# A nanobody interface on a DUF3293 domain-containing protein

## The target and its site

The target is a DUF3293 domain-containing protein from Actinomycetota, and the sequence used here may represent a single domain of it. The site is a helical surface on which leucines lie among polar and acidic side chains. The binder is a nanobody, numbered sequentially along its chain. Every structure and binding outcome below comes from computation, and nothing has been measured.

Target sequence: MSQDSTPHLPERPGGAVVLFGEPQIGADGDAWIYLATQITITVEGDQLSASQAVKRLGAPLHLVTAWNPGGERPTDLVNSQNNLLLQETLMEYTNQIWLAVGRDADSPHQEDGFAFAGVDRATAIAIGEEYRQVAIFELTEAQQIVLSCDSTWAVARPIP

Starting nanobody: QVQLQESGGGLVQAGGSLRLSCAASGSKFRRYIMGWYRQAPGKQRELVAVIGQVEAAYADSVKGRFTISRDNAKNTVYLQMDSLRPEDTAVYYCNAIPRRRRPREYWGQGTQVTVSS

This is the structural model for those sequences.
């Protein structure tokens, strides 16, 4: 069924594709909502978009947050505590780590996290799972990719 | 195992200052994420401030008034509390989380802070 459109996916971001699996749509943890996230990465004080960060730092980049584990909504301070633990975890794998923020296009909601390089996809997914995240980001020269932490689906759009 | 001992609590008038200390046992102190919690009578324990290797974060209710710091050579974390308010009255607990042993946490016995109006 290579050309069977998914007509029940009418609100996906422009240019978005399903890379594999059956992403969750239309509920909390909606894959298109994750994919629409606006990413900013801070490099030496400069606030970069996803594509700017890849051009400057190389691909792939992975992004993980420790905010809101398991879909819970703890206080911002508890989320910050979780991110300090995540940062310590990342430092065991790489010293190429940058602050990152993911924001909803339609709300003031944002989540702090980290972009990092020098870590393969499988390891980045495992780190996201350790911090009870539904999904992580991978940035390539061409795409912003959302990878489920249970490795059952992935979606992508052109890198913004 | 790590053991934590708080000190520096006491009675202070509103607007005053106190400095809490938390001494930790063990040579691996710099690997812990350190935090201060407080528990007022009849309320749940709440995180007040947290510090990793360098970076710190604070509850909104204490930002600008409290400062967390650590001295890895002395295995000690501090909470400088300025511009104290009666609402800050609580037992303050030090806590340590080793990154490798989440969710295992270590807690001190607590130190009472009482802020009179």
């Amino acid at each position: 069924m290579s050309q069977d459109s998914t007509p029940h996916l009418p609100e996906r971001p422009g240019g978005a594709v399903v890379l594999f699996g059956e992403p969750q749509i239309g509920a909390d943890g909606d894959a298109w909502i994750y994919l629409a996230t606006q990413i900013t990465i801070t490099v030496e004080g400069d606030q970069l978009s996803a594509s700017q960060a890849v051009k400057r730092l190389g691909a792939p980049l992975h992004l993980v947050t420790a905010w809101n584990p398991g879909g819970e909504r703890p206080t911002d301070l508890v989320n910050s505590q979780n991110n300090l633990l995540l940062q310590e975890t990342l430092m065991e794998y790489t010293n190429q780590i940058w602050l990152a923020v993911g924001r909803d296009a339609d709300s003031p909601h944002q989540e702090d996290g980290f972009a990092f390089a020098g870590v393969d996809r499988a390891t980045a997914i495992a780190i996201g799972e350790e911090y009870r995240q539904v999904a992580i980001f991978e940035l390539t020269e061409a795409q912003q990719i959302v990878l489920s932490c249970d490795s059952t689906w992935a979606v992508a759009r052109p890198i913004p | 195992q790590v053991q934590l001992q708080e000190s520096g609590g006491g009675l202070v008038q509103a607007g005053g200052s106190l400095r809490l200390s938390c001494a930790a046992s063990g040579s691996k102190f710099r690997r812990y994420i350190m935090g201060w919690y407080r528990q007022a009578p009849g309320k749940q324990r709440e995180l007040v401030a947290v510090i990793g290797q360098v970076e710190a974060a604070y509850a909104d209710s204490v930002k600008g008034r409290f400062t967390i710091s650590r001295d890895n050579a002395k295995n000690t974390v501090y909470l400088q509390m300025d511009s104290l308010r009666p609402e800050d009255t609580a037992v303050y607990y030090c806590n340590a989380i080793p990154r490798r042993r989440r969710p295992r946490e270590y807690w001190g016995q607590g130190t009472q802070v009482t802020v009179s109006s």

In the starting model, the nanobody's framework residue L47 rests against target L77, V78 and Q81. I33 in CDR1 covers target L84 and L85, V50 in CDR2 meets Q81 and L84, and I97 in CDR3 meets Q81 and L85. The CDR3 arginines R99 and R100 form salt bridges with target E92. All mutations are in the nanobody, and each variant is built on and compared with the current lead, initially the starting design.

## The helix face from Q81 to E92

I51M+R100K is computed to be unfavorable. In the current lead, I51 only grazes target L84, while R100 pairs with target E92. Lysine keeps the positive charge but offers fewer hydrogen-bonding geometries, and methionine is more flexible than isoleucine. The variant cannot be placed reliably on the target, and the loss cannot be assigned to either mutation.

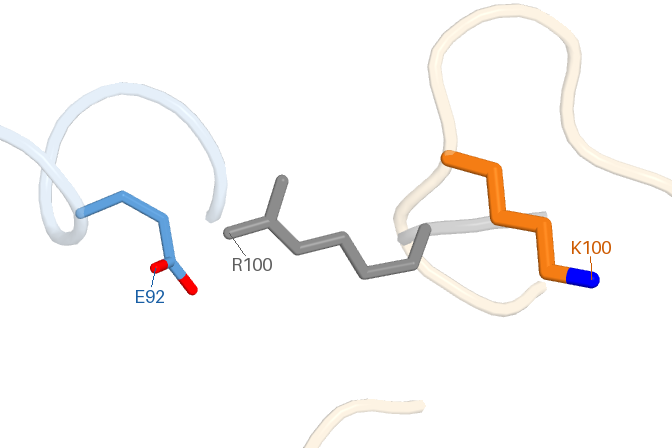
R100K is shown beside target E92, with the old side chain gray, the new one orange and target residues blue, as in all close-ups. Only one of the repeated predictions is pictured each time, with dashes for its possible hydrogen bonds; the text follows the consensus of the predictions, so the two can differ.

With Q53E+R102V, predicted affinity decreases. Q53 lies at the edge of target E88, R102 makes no lasting contact, and the mutated complex is too uncertain to interpret. A new carboxylate near E88 could be repelled, and both mutations remove net positive charge opposite an acidic surface, but their effects are not separated.

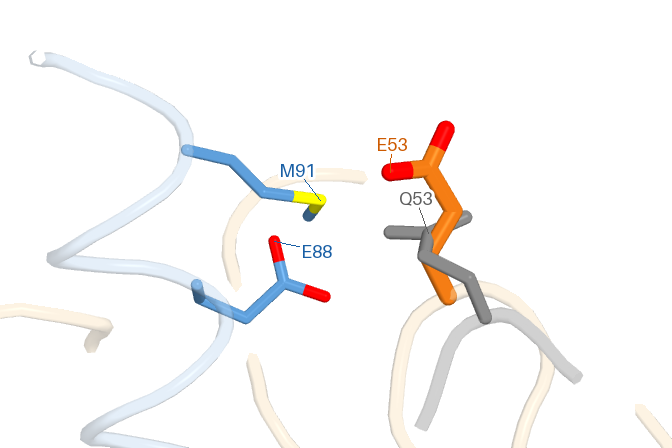
Q53E is shown with target E88 and M91.

I33P is predicted to be harmful. The isoleucine lies against target L84 and L85, whereas the proline variant has no dependable binding geometry. Proline removes a backbone hydrogen-bond donor and constrains the chain, which may distort the end of CDR1.

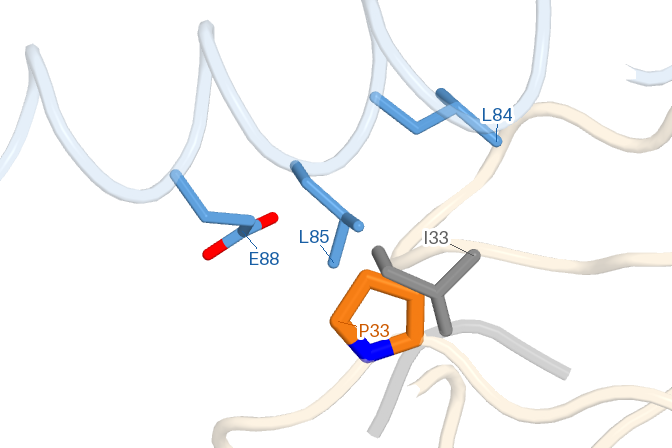
I33P is shown with target L84, L85 and E88.

I33V outperforms the starting design in silico and becomes the current lead. Valine keeps the contacts with target L84 and L85, and nanobody Q53 now rests against target E88 and hydrogen bonds to it. Unlike proline, valine preserves a branched side chain and an ordinary backbone, and its smaller size may let the neighboring CDR2 settle closer.

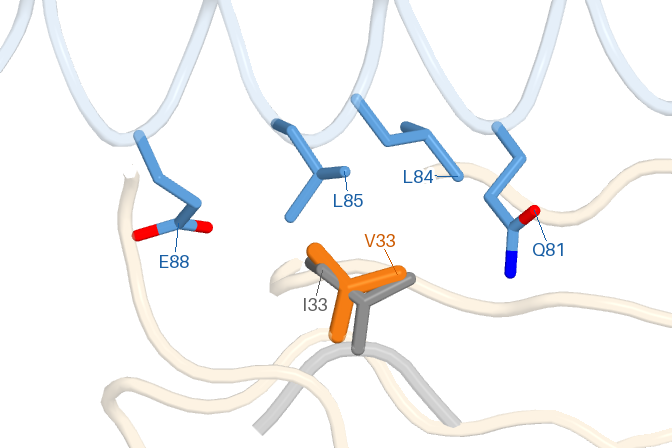
I33V is shown with target Q81, L84, L85 and E88.

The modelled interaction gets much weaker with R31N+V50L. Beforehand, R31 brushes target E88 and V50 sits against Q81 and L84; afterwards, no trustworthy arrangement emerges. Losing a positive charge near E88 and enlarging a side chain in the middle of the interface are both plausible causes.

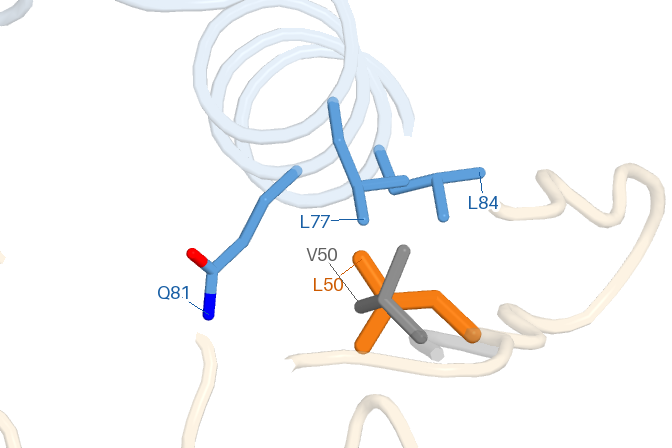
V50L is shown with target L77, Q81 and L84.

## CDR3 and the acidic end of the site

P98G is computed to be favorable and is carried forward with I33V. Both proline and glycine make only marginal contact with target L85. The change appears next door, where nanobody R99 gains packing and a hydrogen bond with target Y93, along with a salt bridge to E130. Removing the proline ring probably frees the loop to reposition this arginine.

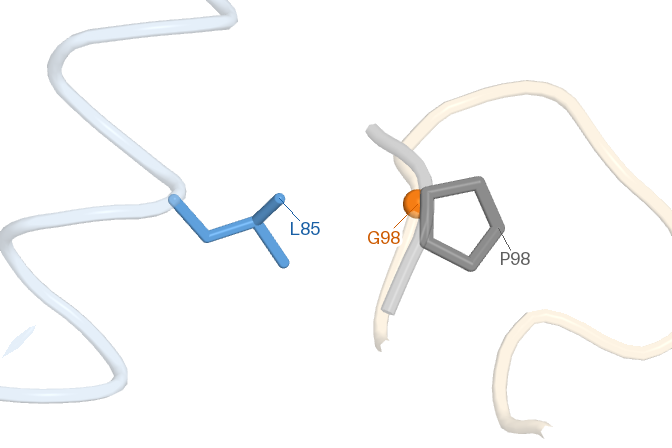
P98G is shown beside target L85.

R99Y leaves predicted affinity about the same, so arginine stays. R99 lies against target T89, Y93 and E130, forms salt bridges with E92 and E130, and hydrogen bonds to Y93. Tyrosine trades all of this for packing against E88. Nanobody R31 meanwhile gains a salt bridge to E92, which may compensate, so an extensive polar network is not necessarily indispensable.

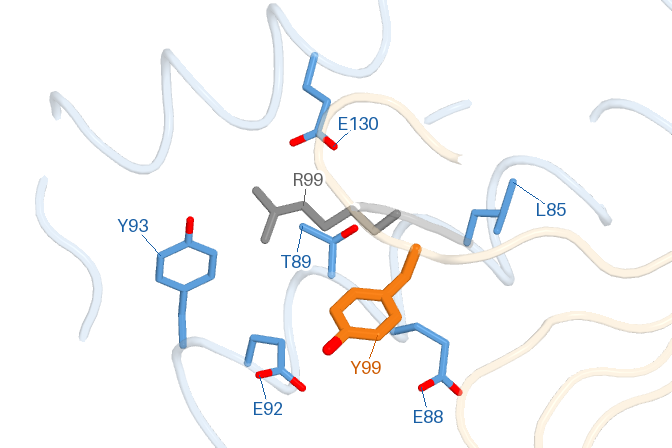
R99Y is shown with target L85, E88, T89, E92, Y93 and E130.

G98W is predicted to be harmless, though without benefit, and is not retained. Glycine skims target L85, while tryptophan finds no consistent partner. Nanobody R99 loses its E92 salt bridge and T89 packing, but gains contacts with L85 and Y131 and a backbone hydrogen bond with T89. Nanobody I97 loses contact with target Q81. Since such different residues perform alike, the earlier gain probably reflects the removal of proline more than a need for glycine.

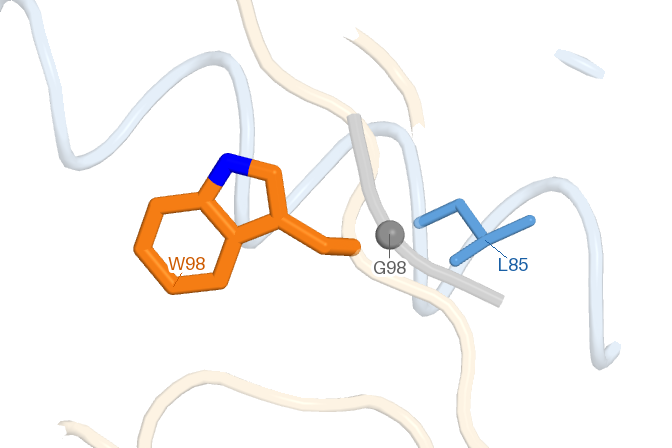
G98W is shown beside target L85.

## CDR2 opposite Q81 and L84

V50G is computed to be strongly unfavorable. Valine fits against target Q81 and L84, which glycine scarcely reaches. Nanobody I97 also loses its packing with target L85, and R99 its packing with Y93. A new backbone hydrogen bond between Q53 and target E88 does not make up for this. Removing the side chain probably leaves a gap that unsettles the wider interface.

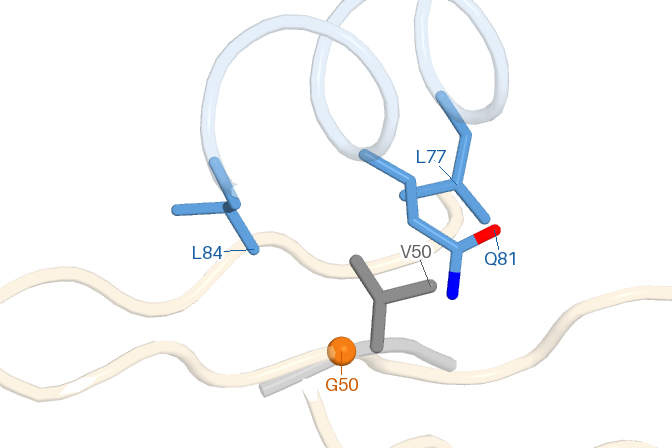
V50G is shown with target L77, Q81 and L84.

I51Y underperforms the current lead in silico. Neither side chain does more than graze target L84. Nanobody V50 gains contact with target L77, but R99 loses both its hydrogen bond and its packing with Y93. Position 51 usually points into the nanobody's own fold, so a replacement there may act indirectly by shifting the binding surface.

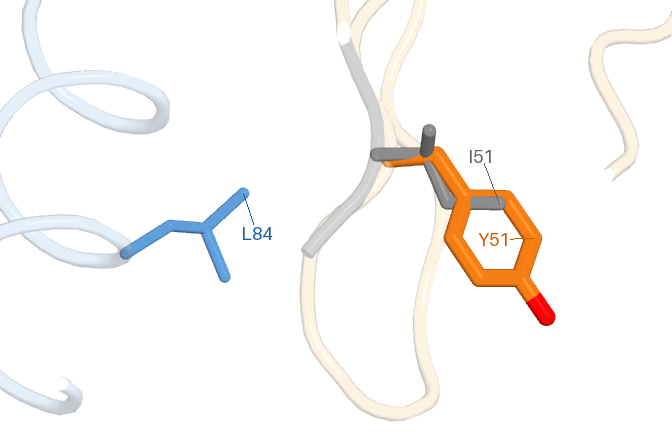
I51Y is shown beside target L84.

Predicted affinity decreases sharply with V50N. In place of valine's contacts with target Q81 and L84, the model offers no reliable placement of the nanobody. Asparagine is not far from valine in size, but its amide needs hydrogen-bond partners and is probably costly to bury beside a leucine.

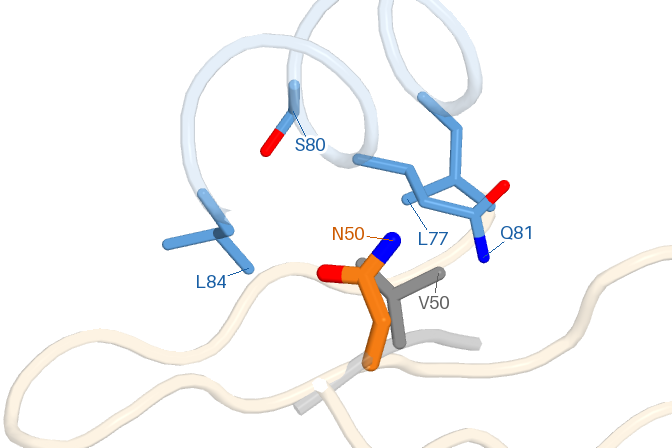
V50N is shown with target L77, S80, Q81 and L84.

G52T is predicted to be very harmful. The glycine lies just within reach of target L84, and with threonine the binding geometry becomes uncertain. There may be no room for a branched side chain, or the loop may need glycine's backbone freedom; the contacts do not distinguish these explanations.

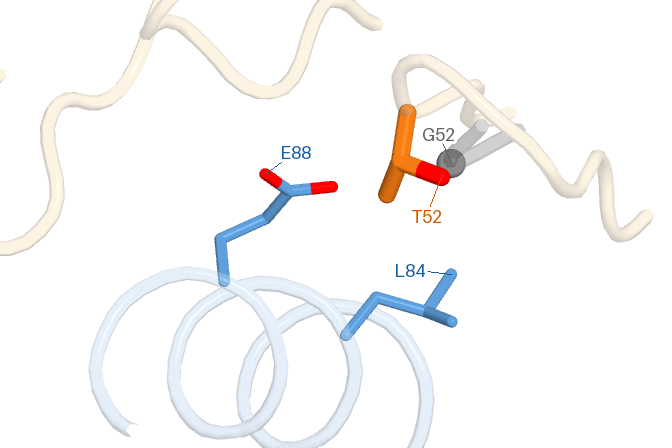
G52T is shown with target L84 and E88.

## The flanks of the leucine patch

R100M is computed to be neutral, and the current lead stands. By this stage R100 makes only a glancing contact with target E92. Methionine instead lies against E130 and Y131, while nanobody R31 forms a salt bridge with E92. The new contacts appear to replace what arginine offered without adding to it.

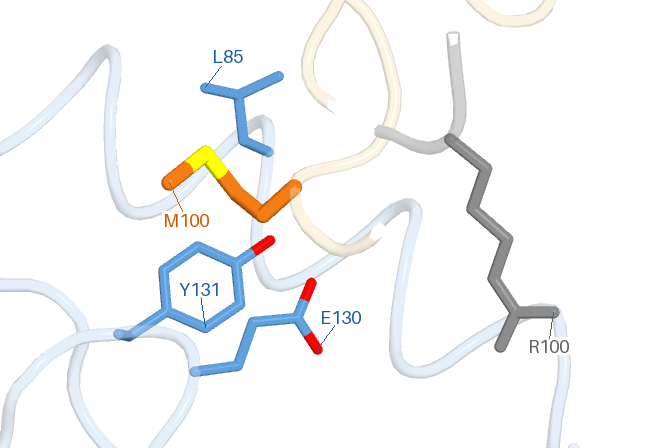
R100M is shown with target L85, E130 and Y131, with the old binder laid onto the new pose.

V50I makes the modelled interaction weaker. Isoleucine keeps valine's contacts with target Q81 and L84 and extends to L77 and S80, so touching more of the target is no advantage here. Together with the glycine, asparagine and leucine-containing variants, this suggests a nonpolar space closely matched to valine, where even an added methylene group may crowd the helix.

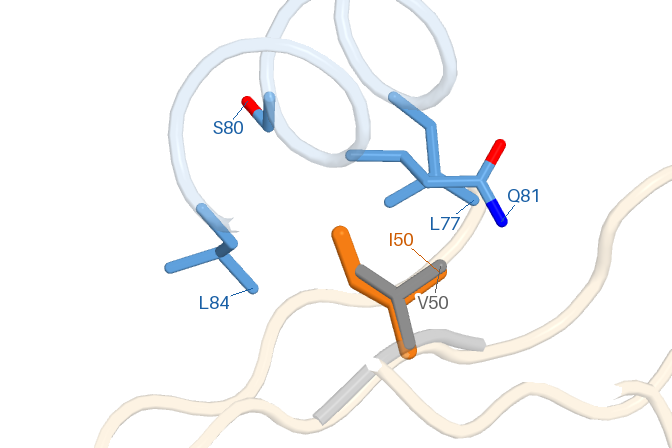
V50I is shown with target L77, S80, Q81 and L84.

I97Q+R100L performs on a par with the current lead in silico and is not adopted. Glutamine keeps isoleucine's contact with target L85 but gives up Q81. At position 100, leucine exchanges a faint contact with E92 for packing against L85 and Y131. A loss at one position could be masking a gain at the other, although the result agrees with R100M in suggesting that position 100 needs no charge.

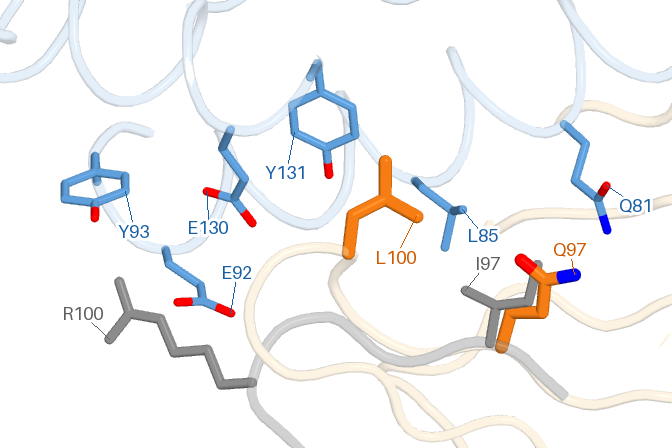
I97Q+R100L is shown with target Q81, L85, E92, Y93, E130 and Y131.

With V54Y+A57F, predicted affinity increases, and both mutations enter the current lead. Position 54 makes no persistent target contact as either valine or tyrosine. A57 hardly reaches target L77 and S80, whereas phenylalanine lies against S80 and L84. Nanobody R99 loses its packing with target Y93. Aromatic cover for L84 is a plausible source of the gain, but neither mutation is tested alone.

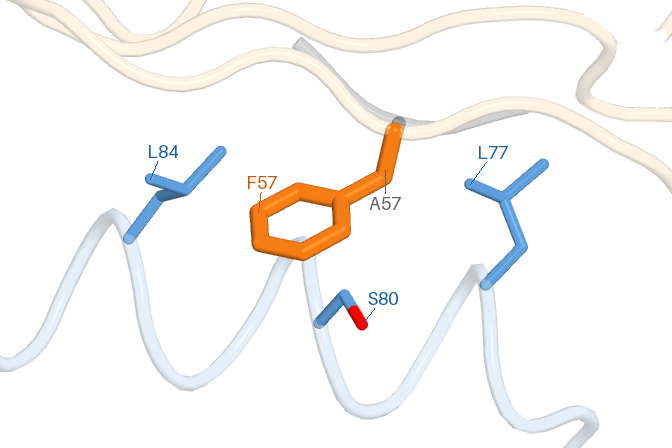
A57F is shown with target L77, S80 and L84.

R31L is computed to be unfavorable and is left out. Arginine and leucine are both only in fleeting contact with target E88, so direct contacts do not explain the result. Longer-range attraction to the glutamates may matter, which would also fit R31N+V50L and the R31 salt bridges to target E92 in other variants.

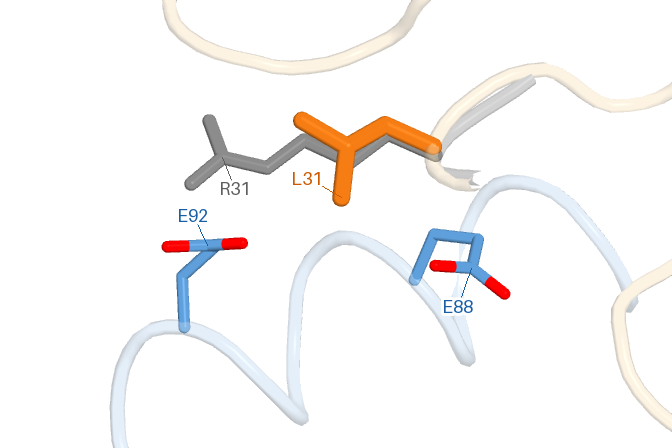
R31L is shown with target E88 and E92.

## The assembled interface

The best design overall carries I33V+P98G+V54Y+A57F. It far outperforms the starting nanobody in silico, and its interface is predicted with confidence.

Final nanobody: QVQLQESGGGLVQAGGSLRLSCAASGSKFRRYVMGWYRQAPGKQRELVAVIGQYEAFYADSVKGRFTISRDNAKNTVYLQMDSLRPEDTAVYYCNAIGRRRRPREYWGQGTQVTVSS

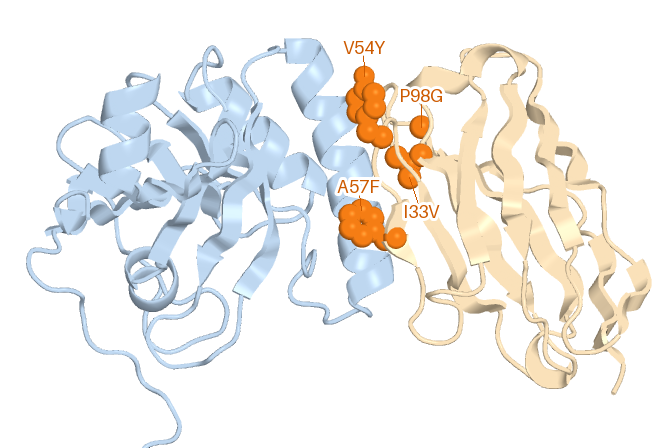
The whole final complex is shown with the target pale blue, the binder pale orange and the side chains that differ from the start as orange spheres.

## What the target wants from a binder

The predictions favor closely fitted nonpolar side chains around target Q81, L84 and L85. Nanobody V33, V50 and I97 supply these, F57 adds an aromatic ring against S80 and L84, and L47, which is never varied, covers L77, V78 and Q81. Position 50 is particularly exacting, since every smaller, larger or polar replacement tried gives a weaker modelled interaction.

Toward the acidic end, the models favor hydrogen-bond donors and some positive charge. Nanobody Q53 hydrogen bonds to target E88 and rests against E88 and M91. R99 hydrogen bonds to T89 and forms salt bridges with E92 and E130. This end is more forgiving, accepting tyrosine at nanobody position 99 and nonpolar residues at 100, although arginine is preferred to leucine at 31.

The computed outcomes argue against proline at nanobody positions 33 and 98, and for leaving V50, I51 and G52 unchanged. Added negative charge near target E88 is also suspect, though it is tested only alongside another mutation. Throughout, the predictions favor a good fit against the leucine patch over additional contacts for their own sake.